A proline sits in a short loop between two strands of the epsilon subunit of bacterial F0F1 ATP synthase, with a tyrosine and a pair of acidic residues close by. That patch, along with the strands and loops beside it, is the site for a 116-residue nanobody. Every binding verdict here comes from a computer prediction, as does every structure, and nothing has been measured.

The target sequence: MSDFFDLTIYSPEDIIFNNQAVELNATNSVGDFGILPGHTFFSSNIISCNLTFKSKEGTLKKYKVGPGLISVKSDKVIVVLETAENINI

The starting nanobody: QVQLVESGGGLVQPRGSLRLSCAASGFTGIIFFMSWYRQAPGKEREMVSTIMPIGDKTNYSDSVKGRFTISRDNAKNTVYLHMNSLKPEDTAVYYCNARAEGENPWGQGTQVTVSS

Modelled complex:
């Protein structure tokens, strides 16, 4: 298994994150899902939810997000979000 | 060389209509968002409307909801802003923006003027 995946998170105005990560969790129309390094190919919608991810340094990031999309291929994860608001504690 | 070209601006009377177009070219990757922004003299640029071509999802600022409609023609890589019930406060330069993988270009803008 790879130790990390590449994570890029886009909003219309910004690149919210563009680095390596060790996990991501979000919600689609079916339920909650998680991405770890070595995840199989996966494409899905994202509904309005709390999206979290952990950077390669172990920092937890938490965002309140509007609808979007996720694509997972070969340890490259791309997330596009209509809105994102940082809600880290 | 990625490029966005706006057209369709002009002078229109209150309660009139206009259709803006934004033609995209030169993109090698997927375009995640196409958006219209506007900037009136002395004001900050503000979002008007956004569309995600994949999934066909749209969003509008409160000031234009119910009056403006964003749409797309993926075959032409073109996004439209249908503006109805125009008001003097809609007067601004309207800019097209795209967010693609590694690219975030802006158009040069098209002037919309609403006056009696």
């Amino acid at each position: 298994m790879s130790d990390f995946f590449d994570l890029t998170i886009y909003s219309p105005e910004d690149i919210i994150f563009n680095n390596q990560a060790v996990e991501l969790n979000a919600t689609n129309s079916v339920g909650d899902f998680g991405i770890l390094p070595g995840h199989t190919f996966f494409s899905s919608n994202i509904i309005s939810c709390n999206l979290t991810f952990k950077s390669k340094e172990g920092t937890l990031k938490k965002y309140k997000v509007g609808p979007g999309l996720i694509s997972v291929k070969s340890d490259k994860v791309i997330v596009v979000l209509e809105t994102a608001e940082n809600i880290n504690i | 060389q990625v490029q966005l070209v706006e057209s369709g601006g002009g002078l229109v009377q209150p309660r009139g209509s206009l259709r803006l177009s934004c033609a995209a070219s030169g993109f090698t990757g997927i375009i995640f968002f196409m958006s219209w922004y506007r900037q009136a003299p002395g004001k900050e640029r503000e979002m008007v409307s956004t569309i995600m071509p994949i999934g066909d999802k749209t969003n509008y600022s409160d000031s234009v909801k119910g009056r403006f409609t964003i749409s797309r023609d993926n075959a032409k890589n073109t996004v439209y802003l249908h503006m109805n019930s125009l008001k003097p406060e809609d007067t601004a330069v309207y800019y097209c923006n795209a967010r693609a993988e590694g690219e975030n270009p802006w158009g040069q803008g098209t002037q919309v003027t609403v006056s009696s």

Residues are numbered sequentially along each chain, not by an antibody scheme. At the start, the binder's CDR1 lays F32 against the target's Y10, I78 and V80, while F33 covers the proline, P12, and its surroundings. CDR2 faces the target's P67, G68, L69 and E82. In CDR3, R99 reaches the loop around P12, and E101 forms a salt bridge with the target's K76. A script chooses the mutations, and each candidate is built on and compared with the baseline, the best design so far.

The first candidate is F33T/K57N/N59E, and its predicted hold on the target is looser than the baseline's. No reliable pose emerges. F33 had covered the target's S11, P12, V80, L81 and E82, an area that a small threonine probably cannot fill. K57N also shortens a side chain resting on the target's P67, and N59E puts an acid near the target's E82. Any of the three could be responsible.

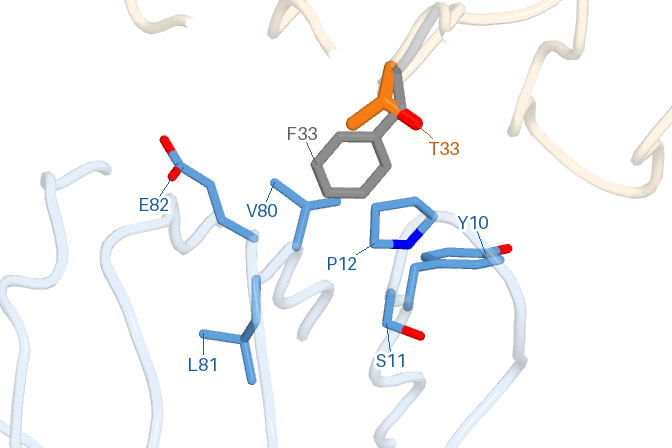
F33T, laid onto the baseline pose by the target's P12, V80 and E82, with the old side chain gray, the new one orange and target residues blue. Only one of the repeated predictions is pictured each time, with dashes for its possible hydrogen bonds; the text counts only contacts that most of the models share.

For S35N/R99M, the predicted binding outcome is a large gain. In CDR1, S35 only grazed the target's P12, whereas the longer asparagine packs against it and hydrogen-bonds to its backbone. In CDR3, methionine gives up arginine's hydrogen bonds to the backbone of the target's S11 and E13, but keeps the packing on Y10 and D14 and adds I15. A flexible, nonpolar side chain plausibly suits that stretch, though the two mutations share the credit. The gain comes even as the binder's E101 loses its salt bridge. This becomes the baseline.

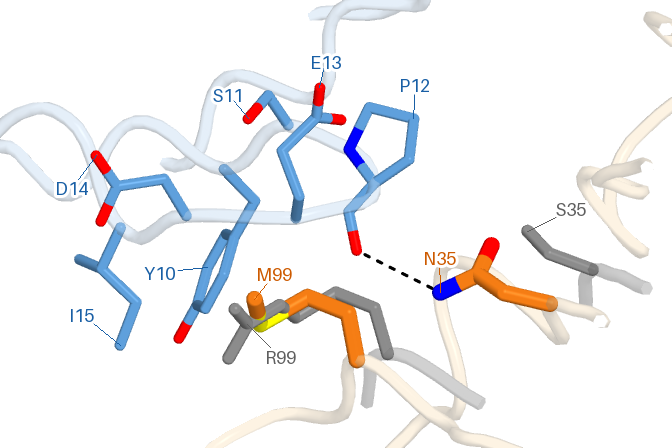
S35N and R99M beside the target's Y10 to I15.

Introducing F33Y/N35F/A100L is predicted to lower binding sharply, and the model cannot settle on a pose. Phenylalanine at 35 has no side-chain group to hydrogen-bond to the target's P12, and its bulk may crowd the enlarged ring at 33. In CDR3, A100 had only brushed the target's Y10, so leucine may lack room too.

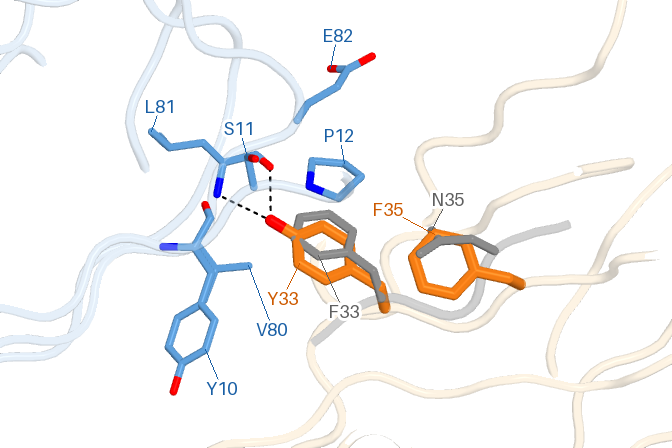
F33Y and N35F near the target's P12, V80 and E82.

The next change is F32Y/K57R, and the computed outcome is an improvement. Tyrosine keeps phenylalanine's packing on the target's Y10, I78 and V80. In CDR2, arginine keeps lysine's salt bridge to the target's E82 and also lies against P67. Its broad, flat tip may let it serve both partners, but the pair is not tested separately. Both mutations join the baseline.

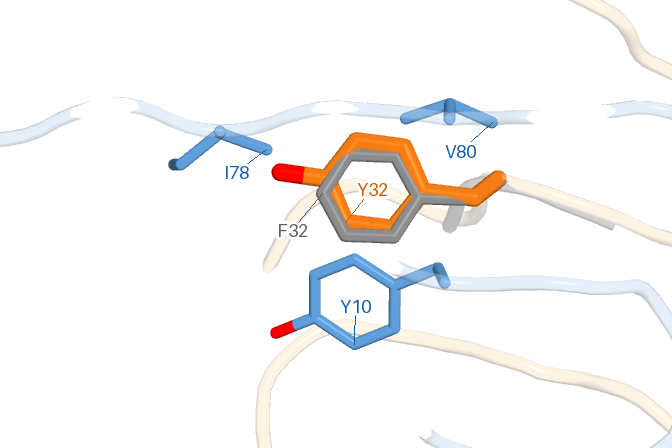
F32Y against the target's Y10, I78 and V80.

With G29S/M52F/I54M, the binder appears in the model to bind far less tightly. The pose shifts. In CDR2, M52 had rested on the target's L69 and V80, but the phenylalanine meets E82 instead, and the methionine at 54 loses isoleucine's contact with L69. The binder's N59 also drops its hydrogen bond to E82. Position 29 stays off the target throughout, so suspicion falls on CDR2 leaving its hydrophobic footing.

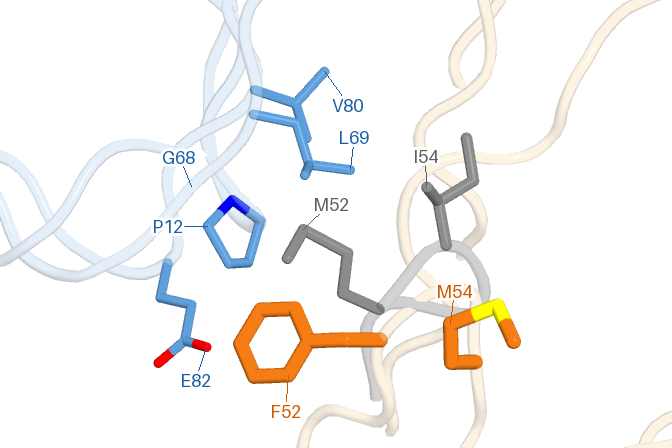
M52F and I54M with the target's L69, V80 and E82.

When M52F/N59R/E103L is introduced, predicted binding declines steeply. F52 again leaves the target's L69 and V80, this time for P12 and E82. Arginine at 59 trades the hydrogen bond to the target's E82 for a salt bridge to E13, and position 103 makes no lasting contact either way. A new salt bridge does not guarantee a better interface.

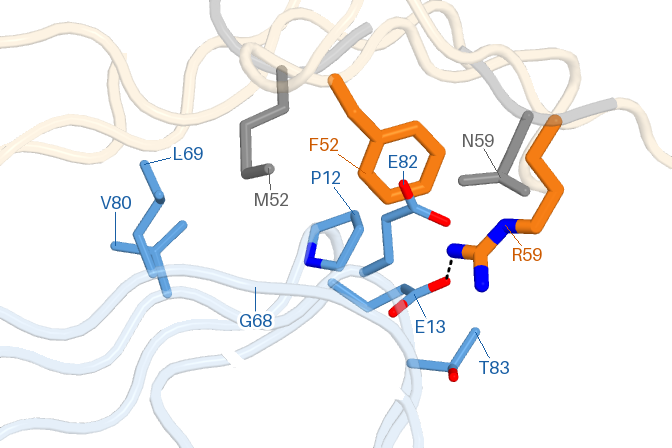
M52F and N59R among the target's P12, E13, L69, V80 and E82.

Judged against the baseline, the modelled hold of I30E/I54M is neither firmer nor looser. Position 30 in CDR1 does not engage the target, and methionine at 54 packs on the target's L69 as isoleucine did. Either nonpolar side chain seems adequate there. The baseline stays as it is.

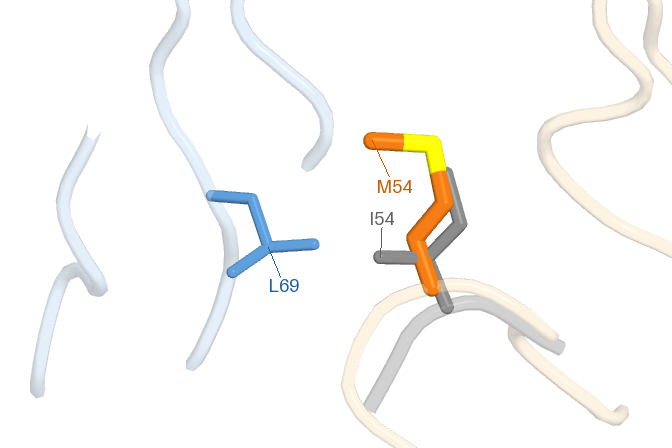
I54M next to the target's L69.

For M52F/I54M, the predicted result is a heavy loss. F52 keeps methionine's contacts with the target's L69 and V80, but M54 comes away from L69 and the binder's N59 loses its hydrogen bond to E82. Since I54M was tolerated in the previous candidate, the likely trouble is fitting a rigid ring at 52 into this version of the loop.

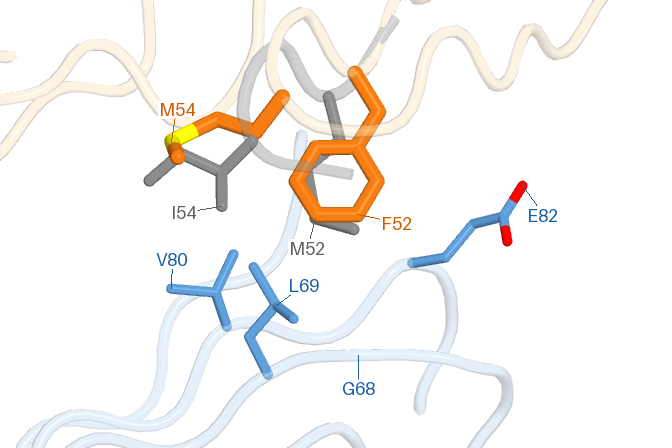
M52F and I54M facing the target's G68, L69, V80 and E82.

Introducing G29S/G55I is expected to leave binding about where it is. Position 29 again makes no contact. Isoleucine at 55 gives CDR2 a new contact with the target's L69 where glycine had none, while the binder's N59 goes from hydrogen-bonding with E82 to simply resting on it. These changes may offset each other, and neither mutation is kept.

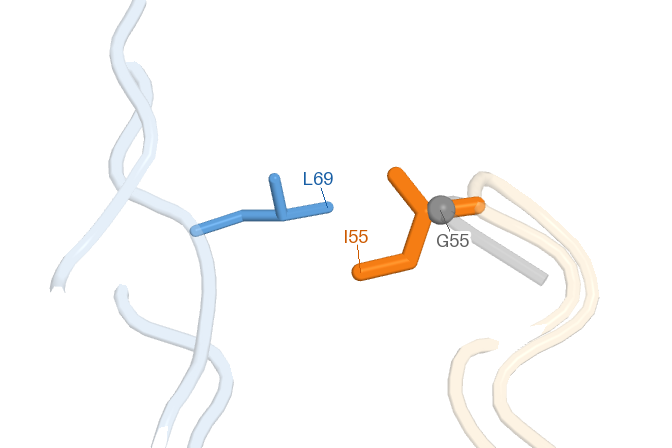
G55I beside the target's L69.

The binder next takes Y32F/M52L/M99R, and the computed outcome is a steep decline. The ring at 32 keeps its contacts, but leucine at 52 no longer holds the target's L69 and V80. Arginine at 99 regains a hydrogen bond to the backbone of the target's E13 and loses I15. Both of the lost hydrophobic contacts are plausible causes, and the result fits the earlier hint that methionine suits 99.

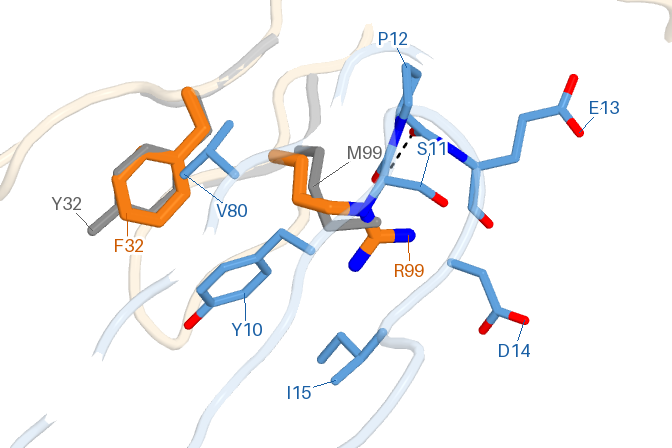
M99R and Y32F with the target's Y10 to I15 and V80.

With I54M/G55I, the binder is predicted to bind about as tightly as the baseline. Both new side chains pack on the target's L69, and the binder's N59 again swaps its hydrogen bond to E82 for plain contact. Extra coverage of L69 does not seem to be enough by itself, and the baseline is unchanged.

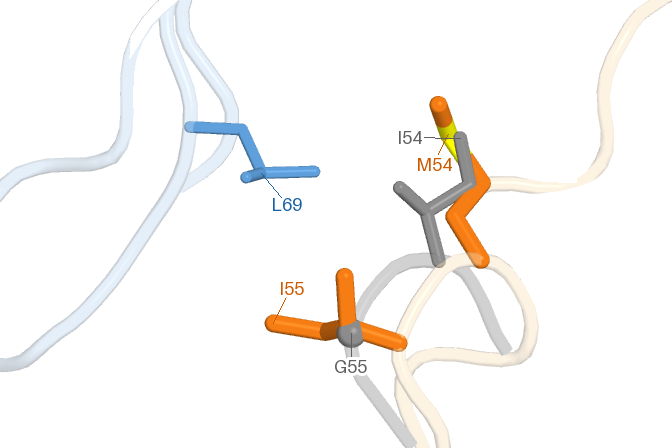
I54M and G55I around the target's L69.

When N97L/E101M goes into CDR3, predicted binding falls a long way, and no dependable pose remains. N97 had only skimmed the target's P12, and E101 its Y10, so the old contacts do not explain the drop. These polar residues may help shape the binder's own loop.

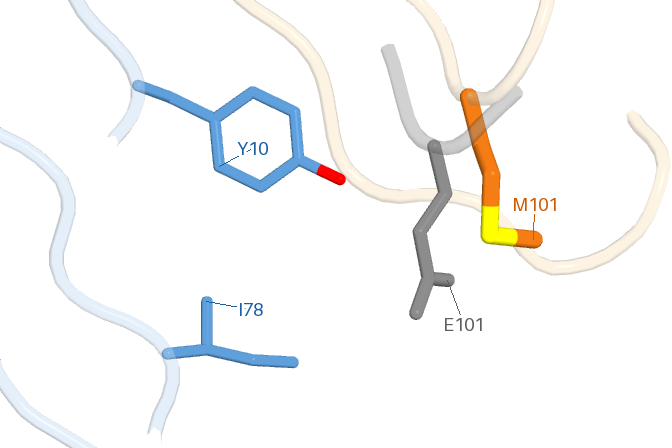
E101M, laid onto the baseline pose near the target's Y10 and I78.

The predicted grip of Y32I/T50I/M99F is far looser than the baseline's, again without a trustworthy pose. Position 32 loses the ring that lay on the target's Y10, I78 and V80. T50, which touches the target's P12 from CDR2, becomes bulkier, and a stiff ring replaces the methionine that followed Y10, D14 and I15. All three new residues are hydrophobic, which suggests that shape matters as much as greasiness.

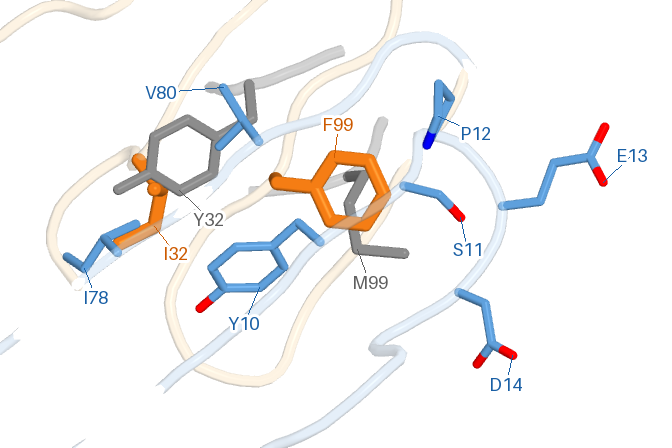
M99F and Y32I by the target's Y10, D14, I78 and V80.

For Y32I/F33L/N59D, the computed outcome is a large loss, with the binder's placement left uncertain. Both CDR1 rings give way to smaller side chains, which probably cover less of the target's Y10, P12 and V80. Aspartate at 59 also sets a negative charge where asparagine had hydrogen-bonded to the target's acidic E82.

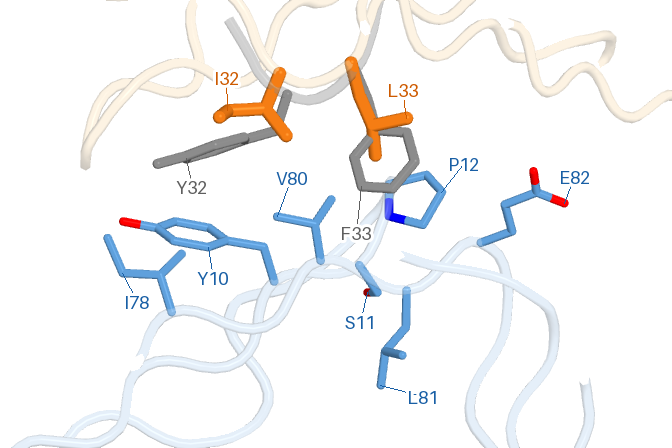
F33L and Y32I, laid onto the baseline pose over the target's Y10, P12, I78 and V80.

Introducing Y32L/N59K is predicted to weaken binding greatly. Leucine still touches the target's Y10 and V80 but misses I78. Lysine might look like a natural partner for the target's E82, yet it settles on T83, so the hydrogen bond from 59 is gone, and the binder's R57 stops packing on E82 as well. The damage could come from either site.

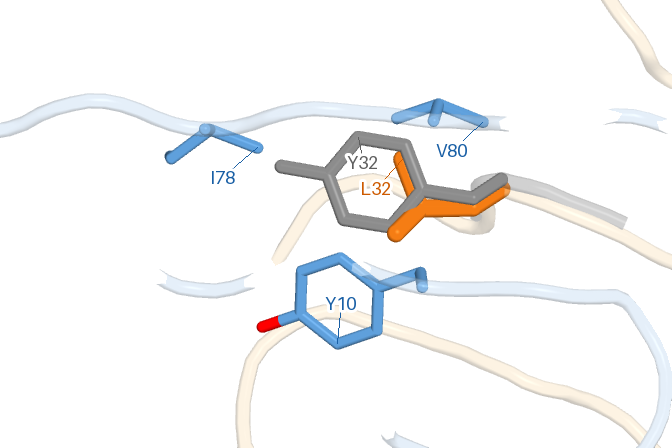
Y32L with the target's Y10, I78 and V80.

The next candidate carries M52F/I54M/G55I, and the predicted outcome is an improvement. F52 now lies on the target's G68, V80 and E82, M54 holds L69, and I55 spans P67 and L69. The binder's N59 keeps its hydrogen bond to E82 and packs against it too.

The earlier candidates make this one instructive. Without M52F the combination was a wash, and without G55I it was a heavy loss. A reasonable inference is that the ring at 52 pays off only when I55 helps secure the loop on the target's P67 and L69. Whether I54M is needed is untested. All three enter the baseline.

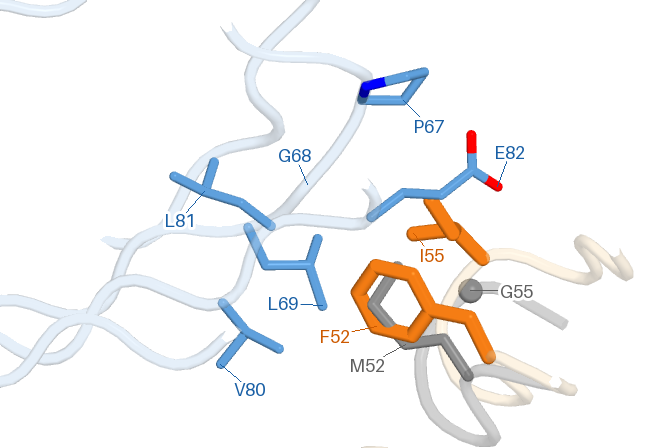
M52F and G55I against the target's P67, G68, L69, V80 and E82.

With Y32R/F33L/N35S, the binder appears in the prediction to bind much less tightly, and its pose is unresolved. Arginine brings a charge to the ring's place on the target's Y10 and V80, leucine shrinks the binder's broadest contact, and serine is probably too short for the hydrogen bond to the target's P12.

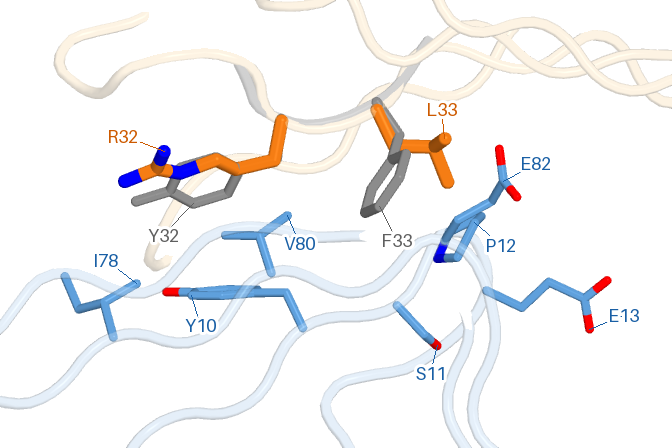
F33L and Y32R, laid onto the baseline pose near the target's Y10, P12 and V80.

When Y32W/N35A/F52H is introduced, predicted binding drops sharply and no convincing pose is found. Alanine cannot make N35's hydrogen bond to the target's P12. Positions 32 and 52 stay aromatic, but tryptophan may be too large for the spot on the target's Y10 and V80, and histidine too polar for G68 and V80.

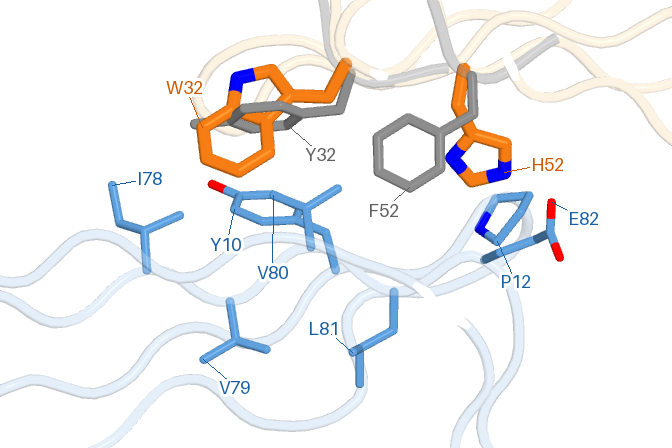
Y32W and F52H, laid onto the baseline pose by the target's Y10, V80 and E82.

Against the baseline, the modelled hold of F33Q/I55R/N59Q is far looser, and the binder has no well-defined position. Polar side chains replace the ring over the target's P12 and V80 and the isoleucine on P67 and L69, likely spoiling both hydrophobic contacts. Glutamine lengthens the side chain that had hydrogen-bonded to the target's E82.

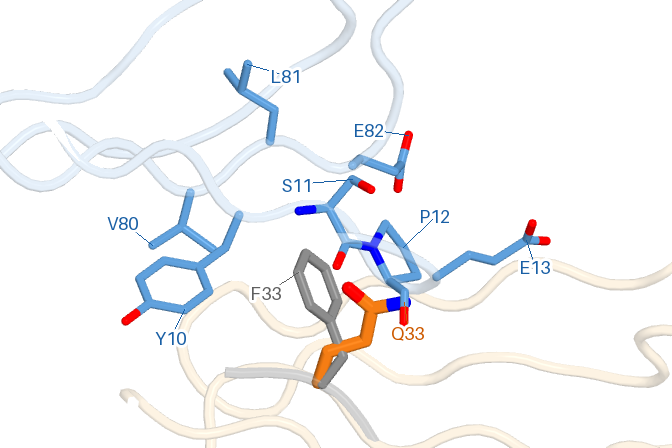
F33Q, laid onto the baseline pose among the target's Y10, P12, V80 and E82.

The best design overall therefore carries F32Y/S35N/M52F/I54M/G55I/K57R/R99M. It is predicted to bind far better than the starting nanobody, with a confidently modelled interface in which the binder's E101 once again pairs with the target's K76.

The final sequence: QVQLVESGGGLVQPRGSLRLSCAASGFTGIIYFMNWYRQAPGKEREMVSTIFPMIDRTNYSDSVKGRFTISRDNAKNTVYLHMNSLKPEDTAVYYCNAMAEGENPWGQGTQVTVSS

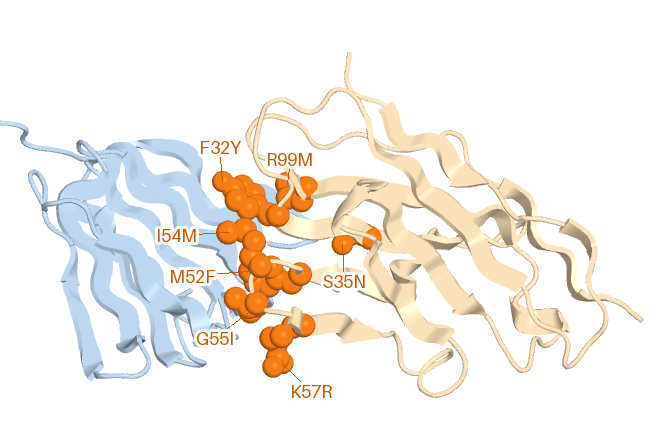
The whole final complex, with the target pale blue, the binder pale orange and the side chains that differ from the start as orange spheres.

What does this target want from a binder? The predictions favor two aromatic rings in CDR1: tyrosine or phenylalanine at 32 on the target's Y10 and V80, and phenylalanine at 33 across P12 and its neighbors. They also favor asparagine at 35, to hydrogen-bond to the backbone of the target's P12, together with a flexible methionine at 99 along Y10, D14 and I15. In CDR2, they favor a hydrophobic group of F52, M54 and I55 over the target's P67, G68, L69 and V80, with R57 and N59 supplying a salt bridge and a hydrogen bond to E82.

The predictions disfavor phenylalanine at 52 without isoleucine at 55. They also argue against nonaromatic or oversized residues at 32, any of the tested replacements for F33 or N59, and making both 97 and 101 hydrophobic, although those mutations always came in combinations and their individual costs are uncertain. Positions 29 and 30 stay off the target and appear to offer little.